Scientist: The target is an SprT-like family protein from Aquiluna.

Target sequence: MQERVIELAAKLFQQHGIVNYSFGFDRAIRRAGVCNYRDKRITLSKHLVLTGDLHQIEQVLLHEIAHALCGEGAGHGAIWKNKATELGYLHQRIDGNQIARESARYLGVCPGGHEHFRSRKPTSLLSCKHCAPKFSRRHLIDWSLR

Starting minibinder sequence: MLSVAQQIEALVRHIRELEQQLEDGRRNPGKMSRADREAKRIATRYFSIQLKLKLEANGLTPEDLR

Here is the predicted structure of the unmutated complex.
């Protein structure tokens, strides 16, 4: 899987004129990819790669390529959005919980059935914000090791 | 601003630098962490693919490199 992703990244970078950027992987659980402007480096989460979803992986690459092309100052503004659309990015949110679900060590479930993901066991009681916006003992999240 | 030839030469130089760093790490095991070695291996593979694609796009082969 990593080899296929390296090949995909190299092809996309050349296709879209990315020069002077390196590519690699990182251990992020909640973010799918990063464009580091200072180091001129784009990385993908190893956890995203483990999902095996090449369509999603390509979408993340296009997202980061748009950042490299538009520069640090553009953020997610109109210039970035237009470039990303031109590259074929579909502007579908890449949910950090989806990535965390595949790799997080702890699963939390509330009485309403909502799922929460953490890399470490929470040190305090947490309640589900989907069930109620403020802390509530009726909606406590029950954490277990996956 | 860089010509095709300059881009190819920069890729070749970059790959050679990474290969030298990996060789130095083999000769001096305490010089390079396992994580750093893996990152350099991945980078070397990535730039090698970029070089191959750039050569193909310009009708060149590895034998055309000096």
């Amino acid at each position: 899987m990593q080899e296929r992703v390296i090949e995909l990244a190299a092809k996309l970078f050349q296709q879209h004129g990315i020069v002077n950027y390196s590519f690699g992987f990182d251990r992020a659980i909640r973010r799918a990819g990063v464009c580091n402007y200072r180091d001129k480096r784009i990385t993908l989460s190893k956890h995203l790669v483990l999902t095996g979803d090449l369509h999603q992986i390509e979408q993340v690459l296009l997202h980061e390529i748009a950042h490299a092309l538009c520069g640090e100052g553009a953020g997610h503004g109109a210039i970035w959005k237009n470039k990303a659309t031109e590259l074929g990015y579909l502007h579908q949110r890449i949910d950090g919980n989806q990535i965390a679900r595949e790799s997080a060590r702890y699963l939390g479930v509330c009485p309403g059935g909502h799922e929460h993901f953490r890399s470490r066991k929470p040190t305090s009681l947490l309640s589900c914000k989907h069930c109620a916006p403020k802390f509530s003992r009726r909606h406590l999240i029950d954490w277990s090791l996956r | 601003m860089l010509s095709v030839a300059q881009q190819i030469e920069a890729l070749v130089r970059h790959i050679r630098e990474l290969e030298q760093q990996l060789e130095d790490g083999r000769r001096n095991p305490g010089k390079m962490s396992r994580a750093d070695r893996e990152a350099k291996r991945i980078a070397t593979r990535y730039f090698s693919i970029q070089l191959k694609l750039k050569l193909e796009a310009n009708g060149l082969t590895p034998e055309d490199l000096r």

All structures and binding effects here are model predictions, not experimental findings.

What does p.Ala57Asp do to the binder?

Colleague: Ala57, on the binder's second helix, only grazes the target's Gln14. The mutation is predicted to destabilize the complex, and the mutant has no reliable placement. Aspartate may be costly because it brings charge to the interface edge and favors helices less than alanine does.

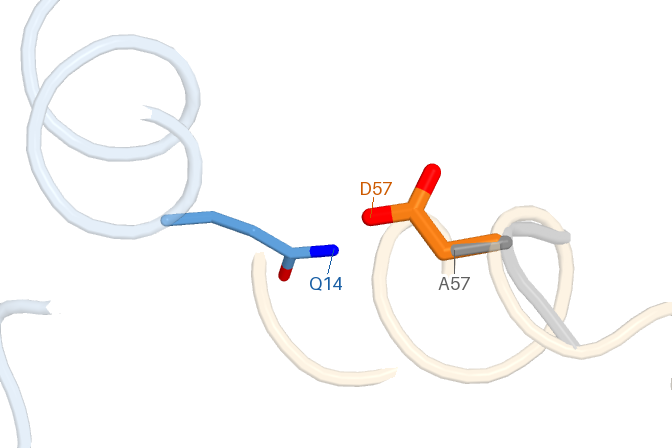
The p.Ala57Asp mutant overlaid on the earlier pose near target Gln14, with the old side chain gray, the new one orange and target residues blue. The close-ups each come from a single predicted structure, whose polar contacts are dashed; the text follows the consensus of the predictions, so the two can differ.

Scientist: What about p.Gln50Val, on the same helix?

Colleague: Gln50 rests against the target's Ala10. The prediction is strong stabilization, making this the best design so far. Valine makes only light contact with Ala10, so the contacts don't explain the gain.

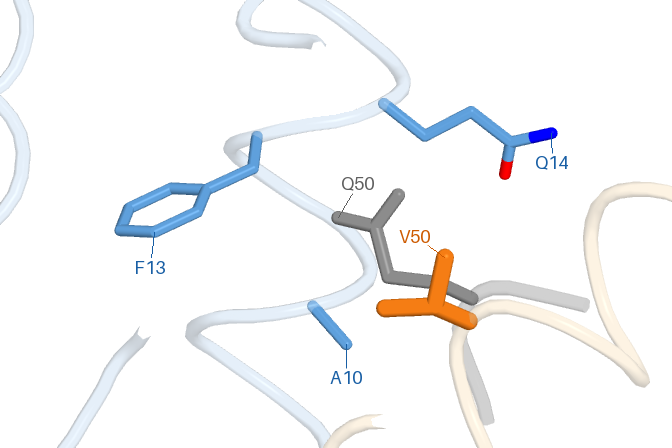
The p.Gln50Val site with target Ala10, Phe13 and Gln14.

Scientist: Keeping Val50, what happens with p.Leu53Glu?

Colleague: Leu53 lies against the target helix at Ala10, Lys11 and Gln14, with a backbone hydrogen bond to Gln14. Glutamate is predicted to destabilize the complex severely, leaving no dependable pose. Although Lys11 offers an opposite charge, this spot probably needs nonpolar packing more.

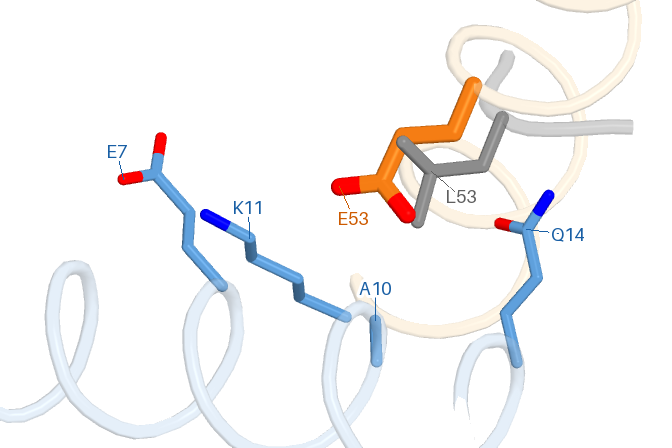
The p.Leu53Glu site with target Glu7, Ala10, Lys11 and Gln14.

Scientist: And p.Ile42Pro + p.Tyr46Arg?

Colleague: Ile42 touches the target's Ile6 and Phe25. Tyr46 meets target Ile6, Ala10, Phe13, Ser22 and Phe23, and hydrogen-bonds to the Tyr21 backbone. Together the mutations are predicted to be highly destabilizing, and the binding geometry becomes uncertain. Proline could disrupt the helix, while arginine puts charge into a largely hydrophobic patch. Either could be responsible.

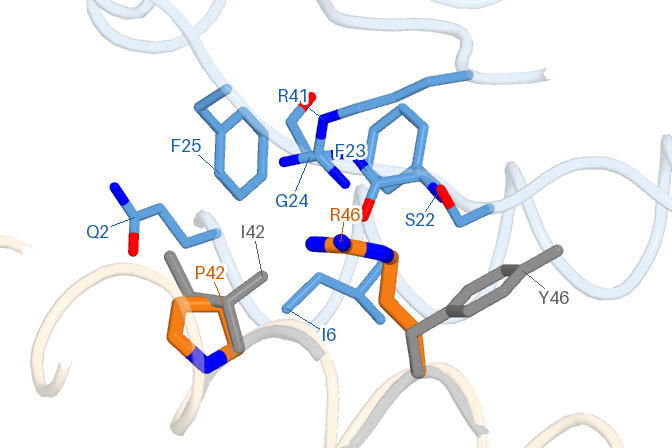
The p.Ile42Pro + p.Tyr46Arg mutant overlaid on the earlier pose, with target Ile6, Ser22, Phe23 and Phe25.

Scientist: How does p.Arg45His + p.Lys54Tyr fare?

Colleague: Arg45 contacts the target's Glu3 and Ile6, forming a salt bridge with Glu3, while Lys54 brushes target Gln14. A large destabilization is predicted, with no trustworthy pose. Histidine, shorter and mostly neutral, would struggle to keep the salt bridge, but the tyrosine may matter as much or more.

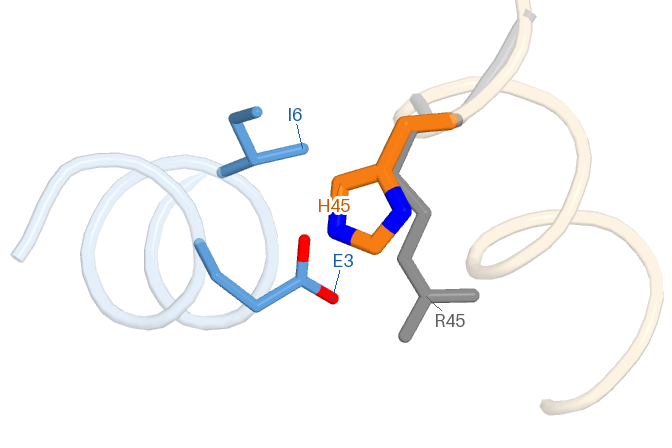
The p.Arg45His mutation overlaid on the earlier pose, with target Glu3 and Ile6.

Scientist: What comes of p.Glu23Arg + p.Ile49Ala?

Colleague: Glu23, on the binder's first helix, has no lasting target contact. Ile49, on the second, covers the target's Ile6, Glu7 and Ala10. This pair is predicted to destabilize the complex. Arg23 also stays out of contact, and Ala49 hardly reaches Ala10. Lost packing is the likelier cause, though the charge reversal isn't tested separately.

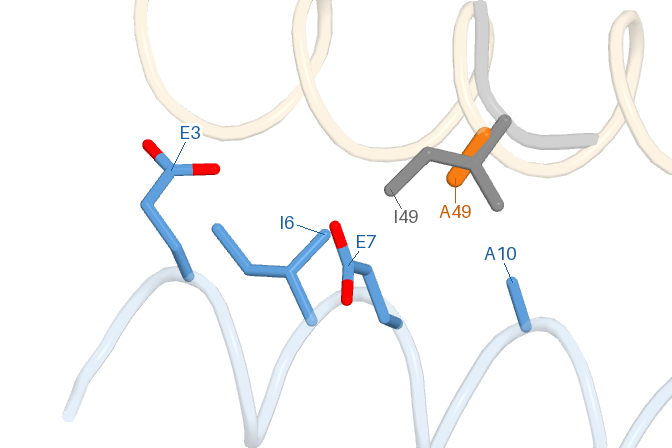
The p.Ile49Ala site with target Glu3, Ile6, Glu7 and Ala10.

Scientist: And p.Ile49Leu alone?

Colleague: That replaces the same isoleucine against target Ile6, Glu7 and Ala10. The complex is predicted to lose stability. Leucine keeps Ile6 and Glu7 but loses Ala10. It is as large as isoleucine but branches farther from the backbone, so shape seems to matter as well as size.

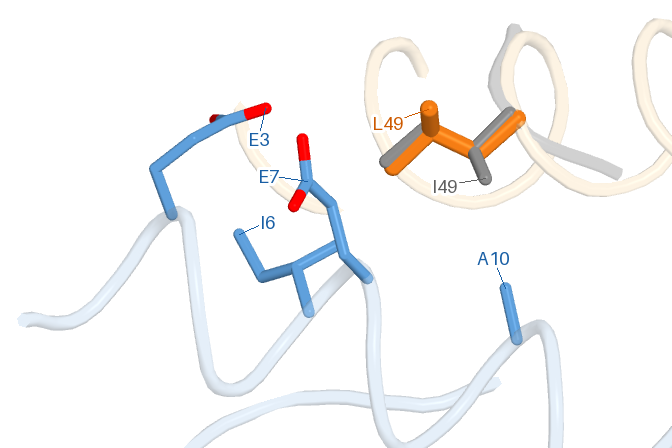
The p.Ile49Leu site with target Glu3, Ile6, Glu7 and Ala10.

Scientist: What does p.Phe47Tyr do?

Colleague: Phe47 leans on Ser22, in a target strand. Tyrosine is predicted to stabilize the complex, so it joins Val50 in the best design so far. It touches Ser22 only lightly. A hydroxyl may suit this polar edge, but no new hydrogen bond appears to account for the gain.

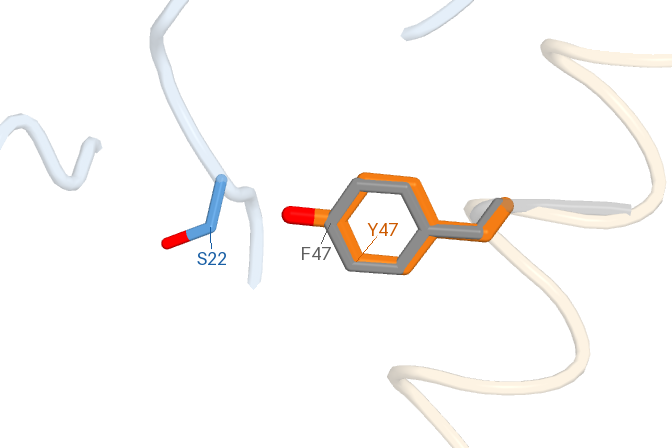
The p.Phe47Tyr site with target Ser22.

Scientist: From there, what about p.His14Asn + p.Tyr46Gln?

Colleague: His14, on the binder's first helix, makes no persistent target contact. Tyr46 still spans target Ile6, Ala10, Phe13, Ser22 and Phe23 and bonds to the Tyr21 backbone. The pair is predicted to stabilize the complex greatly, and this becomes the best design so far.

The pose shifts. Gln46 retains the contacts with Ile6, Ala10, Phe13 and Phe23, while Asn14 hydrogen-bonds to a target loop, at Asn20 and the Val19 backbone. The binder's Gln7, Ala10 and Leu11 now gather against Val19. In exchange, binder Arg45 and Ile49 come away from target Ile6, and Arg45 stops packing against Glu3. Engaging the first helix plausibly explains the gain, but neither mutation can take sole credit.

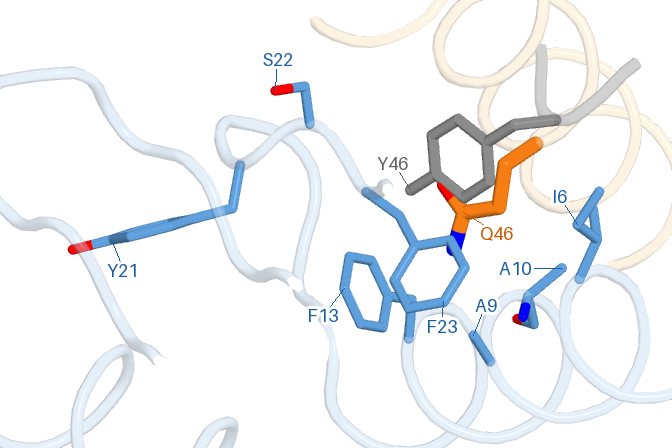
The p.Tyr46Gln site with target Ile6, Ala10, Phe13, Tyr21, Ser22 and Phe23.

Scientist: With both carried forward, how does p.Ala10Gly + p.Leu53Glu do?

Colleague: The binder's Ala10 touches target Val19, and Leu53 sits against the target's Ala10, Lys11 and Gln14. Predicted stability drops sharply, and no clear pose emerges. Glu53 was already damaging alone and may be enough here. Glycine could add to that by removing a methyl group and loosening the helix.

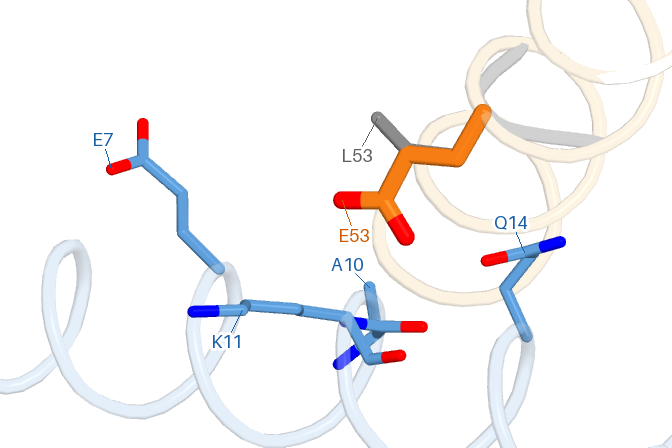
The p.Leu53Glu mutation overlaid on the earlier pose, with target Glu7, Ala10, Lys11 and Gln14.

Scientist: What if it's p.Leu53Ala?

Colleague: Again the starting point is leucine against target Ala10, Lys11 and Gln14. Alanine is predicted to destabilize the complex, though less than glutamate. Only the Gln14 contact remains. That suggests leucine's nonpolar bulk is useful, and that a negative charge costs more than a gap.

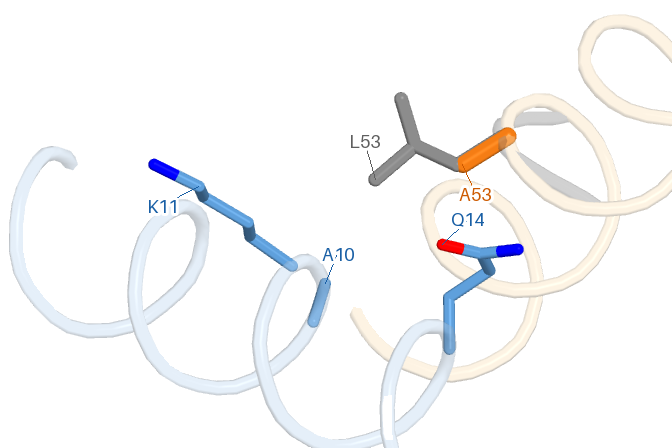
The p.Leu53Ala site with target Ala10, Lys11 and Gln14.

Scientist: And p.Val50Glu?

Colleague: In the current pose, Val50 contacts the target's Ala10, Phe13 and Gln14. Predicted stability is essentially unchanged, so valine stays. Glutamate keeps those contacts, perhaps using its methylene groups while its charge faces water. Elsewhere, small changes may cancel: for instance, binder Gln46 gains a hydrogen bond to the target's Phe23 backbone, while binder Asn14 loses its bond to target Asn20.

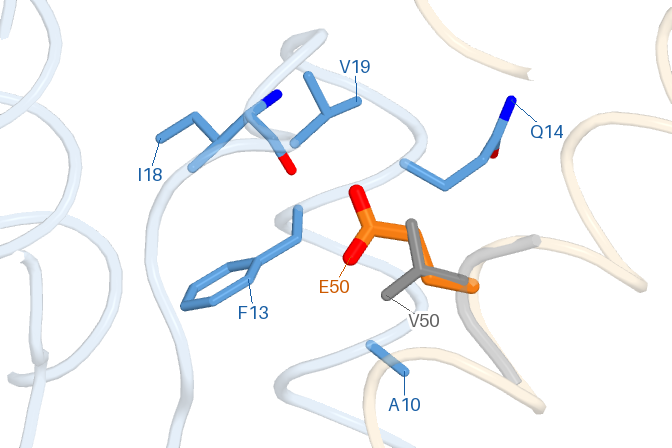
The p.Val50Glu site with target Ala10, Phe13, Gln14, Ile18 and Val19.

Scientist: What happens with p.Ala43Pro + p.Arg45Trp?

Colleague: Ala43 skims the target's Ser22, Phe23 and Arg41, and Arg45 forms the salt bridge with target Glu3. The mutant is predicted to destabilize the complex substantially. Pro43 touches Ser22, and Trp45 lies on Glu3 and Ile6 without a charge to pair. Proline, which cannot donate a backbone hydrogen bond, may distort the helix, but the two effects aren't separated.

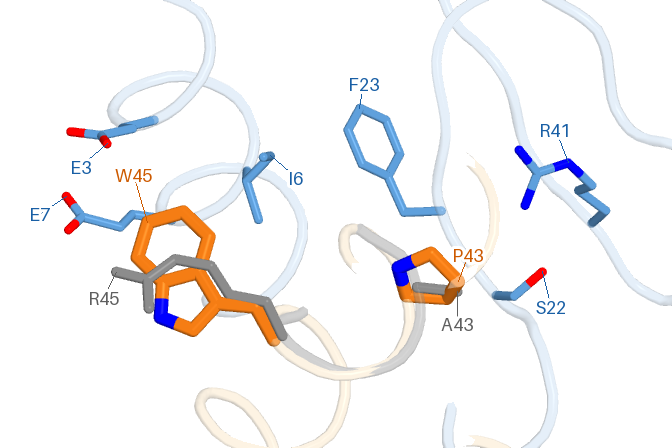
The p.Ala43Pro + p.Arg45Trp sites with target Glu3, Ile6, Ser22, Phe23 and Arg41.

Scientist: How about p.Ile42Val + p.Gln46Phe?

Colleague: Ile42 rests on target Ile6 and Phe25, and Gln46 on target Ile6, Ala10, Phe13 and Phe23. The predicted result is a far less stable complex. Val42 keeps its partners, while Phe46 trades Ile6 for Ala9 and Ser22. Binder Arg45 gains packing and a salt bridge to target Glu7, but the binder's Ala10, Leu11 and Asn14 lose contacts with target Val19. Weakening that hold on the loop may outweigh the gains.

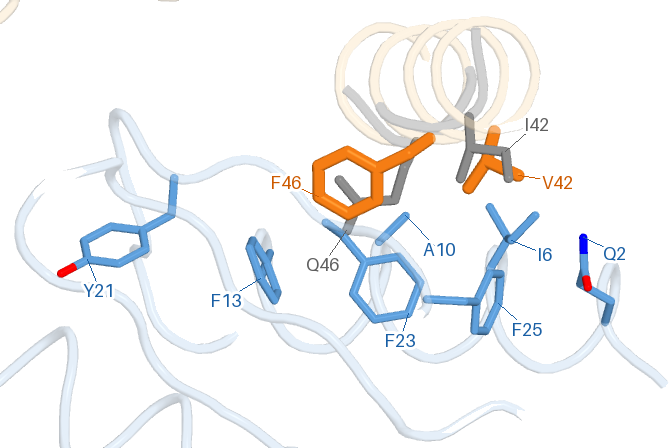
The p.Ile42Val + p.Gln46Phe sites with target Ile6, Ala10, Phe13, Phe23 and Phe25.

Scientist: What does p.Arg45Phe do?

Colleague: It replaces the arginine paired with target Glu3. The complex is predicted to be about as stable as before, and arginine stays. Phenylalanine settles against target Ile6, which may compensate for the salt bridge. That bridge therefore looks dispensable here, casting more suspicion on the proline that accompanied Trp45.

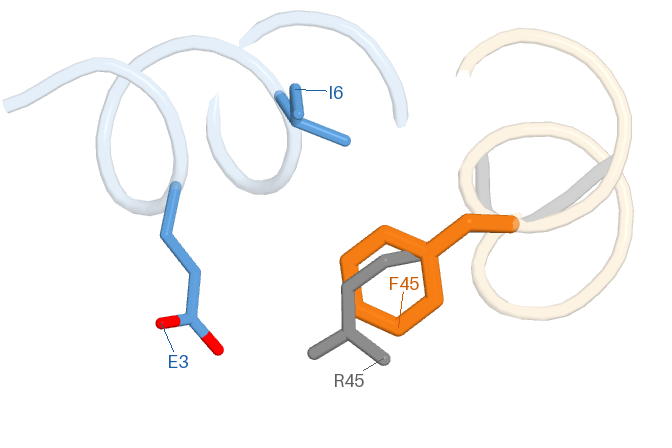
The p.Arg45Phe site with target Glu3 and Ile6.

Scientist: And p.Val50Gln, which restores the starting residue?

Colleague: Valine is touching target Ala10, Phe13 and Gln14. The reversal is predicted to make little difference, so Val50 remains. Glutamine keeps those contacts and hydrogen-bonds to the target's Ile18 backbone, although binder Asn14 loses its bond to target Asn20. Valine's earlier advantage apparently depended on the surrounding sequence or pose.

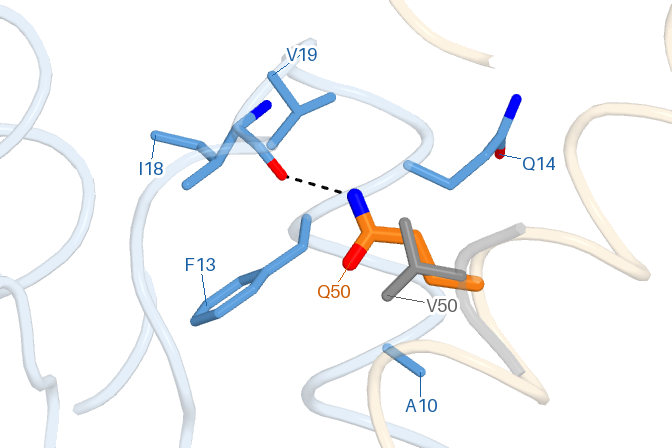
The p.Val50Gln site with target Ala10, Phe13, Gln14, Ile18 and Val19.

Scientist: What about p.Leu11Gly?

Colleague: Leu11, on the binder's first helix, nestles against target Val19. Destabilization is predicted. Glycine makes no lasting contact, binder Asn14 loses its bond to target Asn20, and binder Val50 leaves target Phe13. Both lost hydrophobic contact and a more flexible helix could contribute.

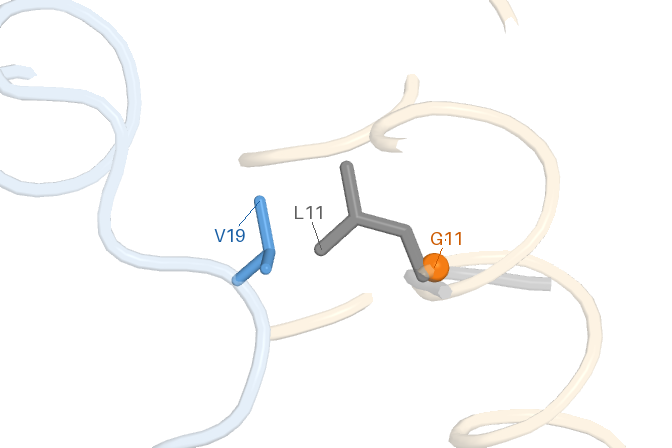
The p.Leu11Gly site with target Val19.

Scientist: How does p.Gln46Phe behave on its own?

Colleague: Gln46 sits among target Ile6, Ala10, Phe13 and Phe23. Phenylalanine is predicted to destabilize the complex heavily, even without Val42. The ring again leaves Ile6 and reaches Ala9 and Ser22, while binder Asn14 loses target Asn20 and binder Val50 loses target Phe13. Despite the hydrophobic surroundings, a rigid ring may fit poorly with the pose that engages both helices.

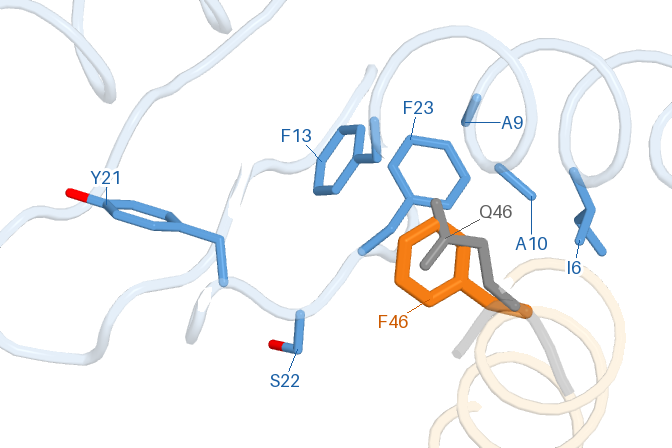
The p.Gln46Phe site with target Ile6, Ala9, Ala10, Phe13, Ser22 and Phe23.

Scientist: And p.Ala43Gly + p.Ala57Leu?

Colleague: Ala43 lightly touches target Ser22, Phe23 and Arg41, and Ala57 just reaches target Gln14. A major loss of stability is predicted, and the mutant cannot be placed reliably. Glycine might loosen the helix, or leucine might crowd the interface edge. These faint contacts don't settle which.

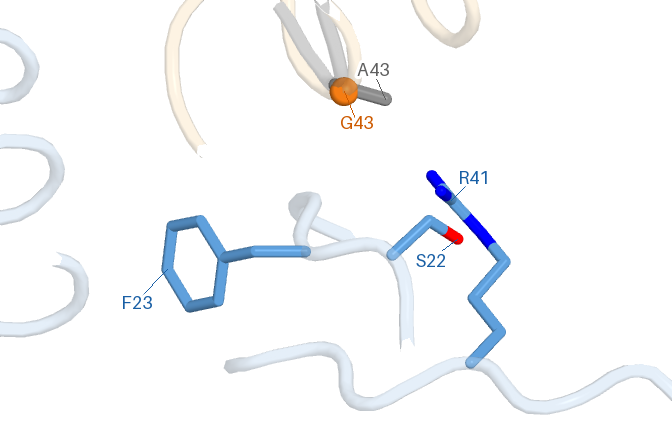
The p.Ala43Gly mutation overlaid on the earlier pose, with target Ser22, Phe23 and Arg41.

Scientist: Which design is best overall?

Colleague: The one carrying p.His14Asn + p.Tyr46Gln + p.Phe47Tyr + p.Gln50Val. It is predicted to form a far more stable complex than the starting design, with a confidently modelled interface.

Final sequence: MLSVAQQIEALVRNIRELEQQLEDGRRNPGKMSRADREAKRIATRQYSIVLKLKLEANGLTPEDLR

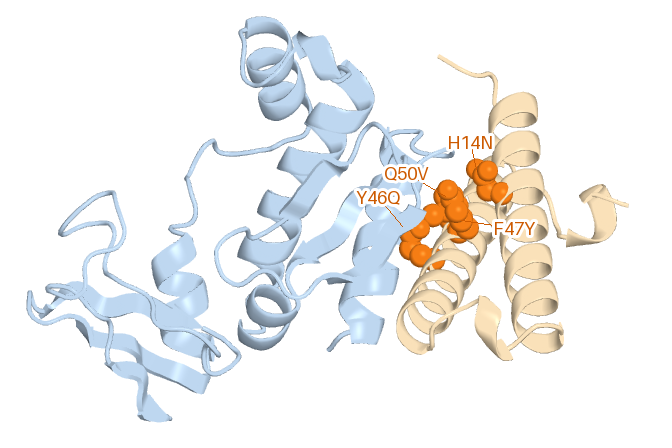
The whole final complex, with the target pale blue, the binder pale orange and side chains that differ from the start as orange spheres.

Scientist: So what does this target want from a binder?

Colleague: The predictions favor two binder helices working together. The second lays nonpolar side chains along the target: Ile42 on Ile6 and Phe25, Ile49 on Ala10, and Leu53 on Ala10, Lys11 and Gln14. Between them, binder position 46 prefers glutamine to phenylalanine. In the final model, the binder's Tyr47 hydrogen-bonds to the backbone of target Tyr21 and Ser22, and its Lys54 to that of target Gln14.

The first helix holds the target loop, with Gln7, Ala10 and Leu11 against Val19, and the amide of Asn14 bonding to Asn20 and the Val19 backbone. In this arrangement there is latitude at binder position 45, which accepts arginine or phenylalanine, and at 50, which accepts valine, glutamine or glutamate.

The predictions argue against glutamate or alanine at binder position 53, phenylalanine at 46 and glycine at 11, and, in the earlier pose, leucine at 49 and aspartate at 57. Proline and glycine elsewhere in the helices also look risky, though they appear only alongside other mutations.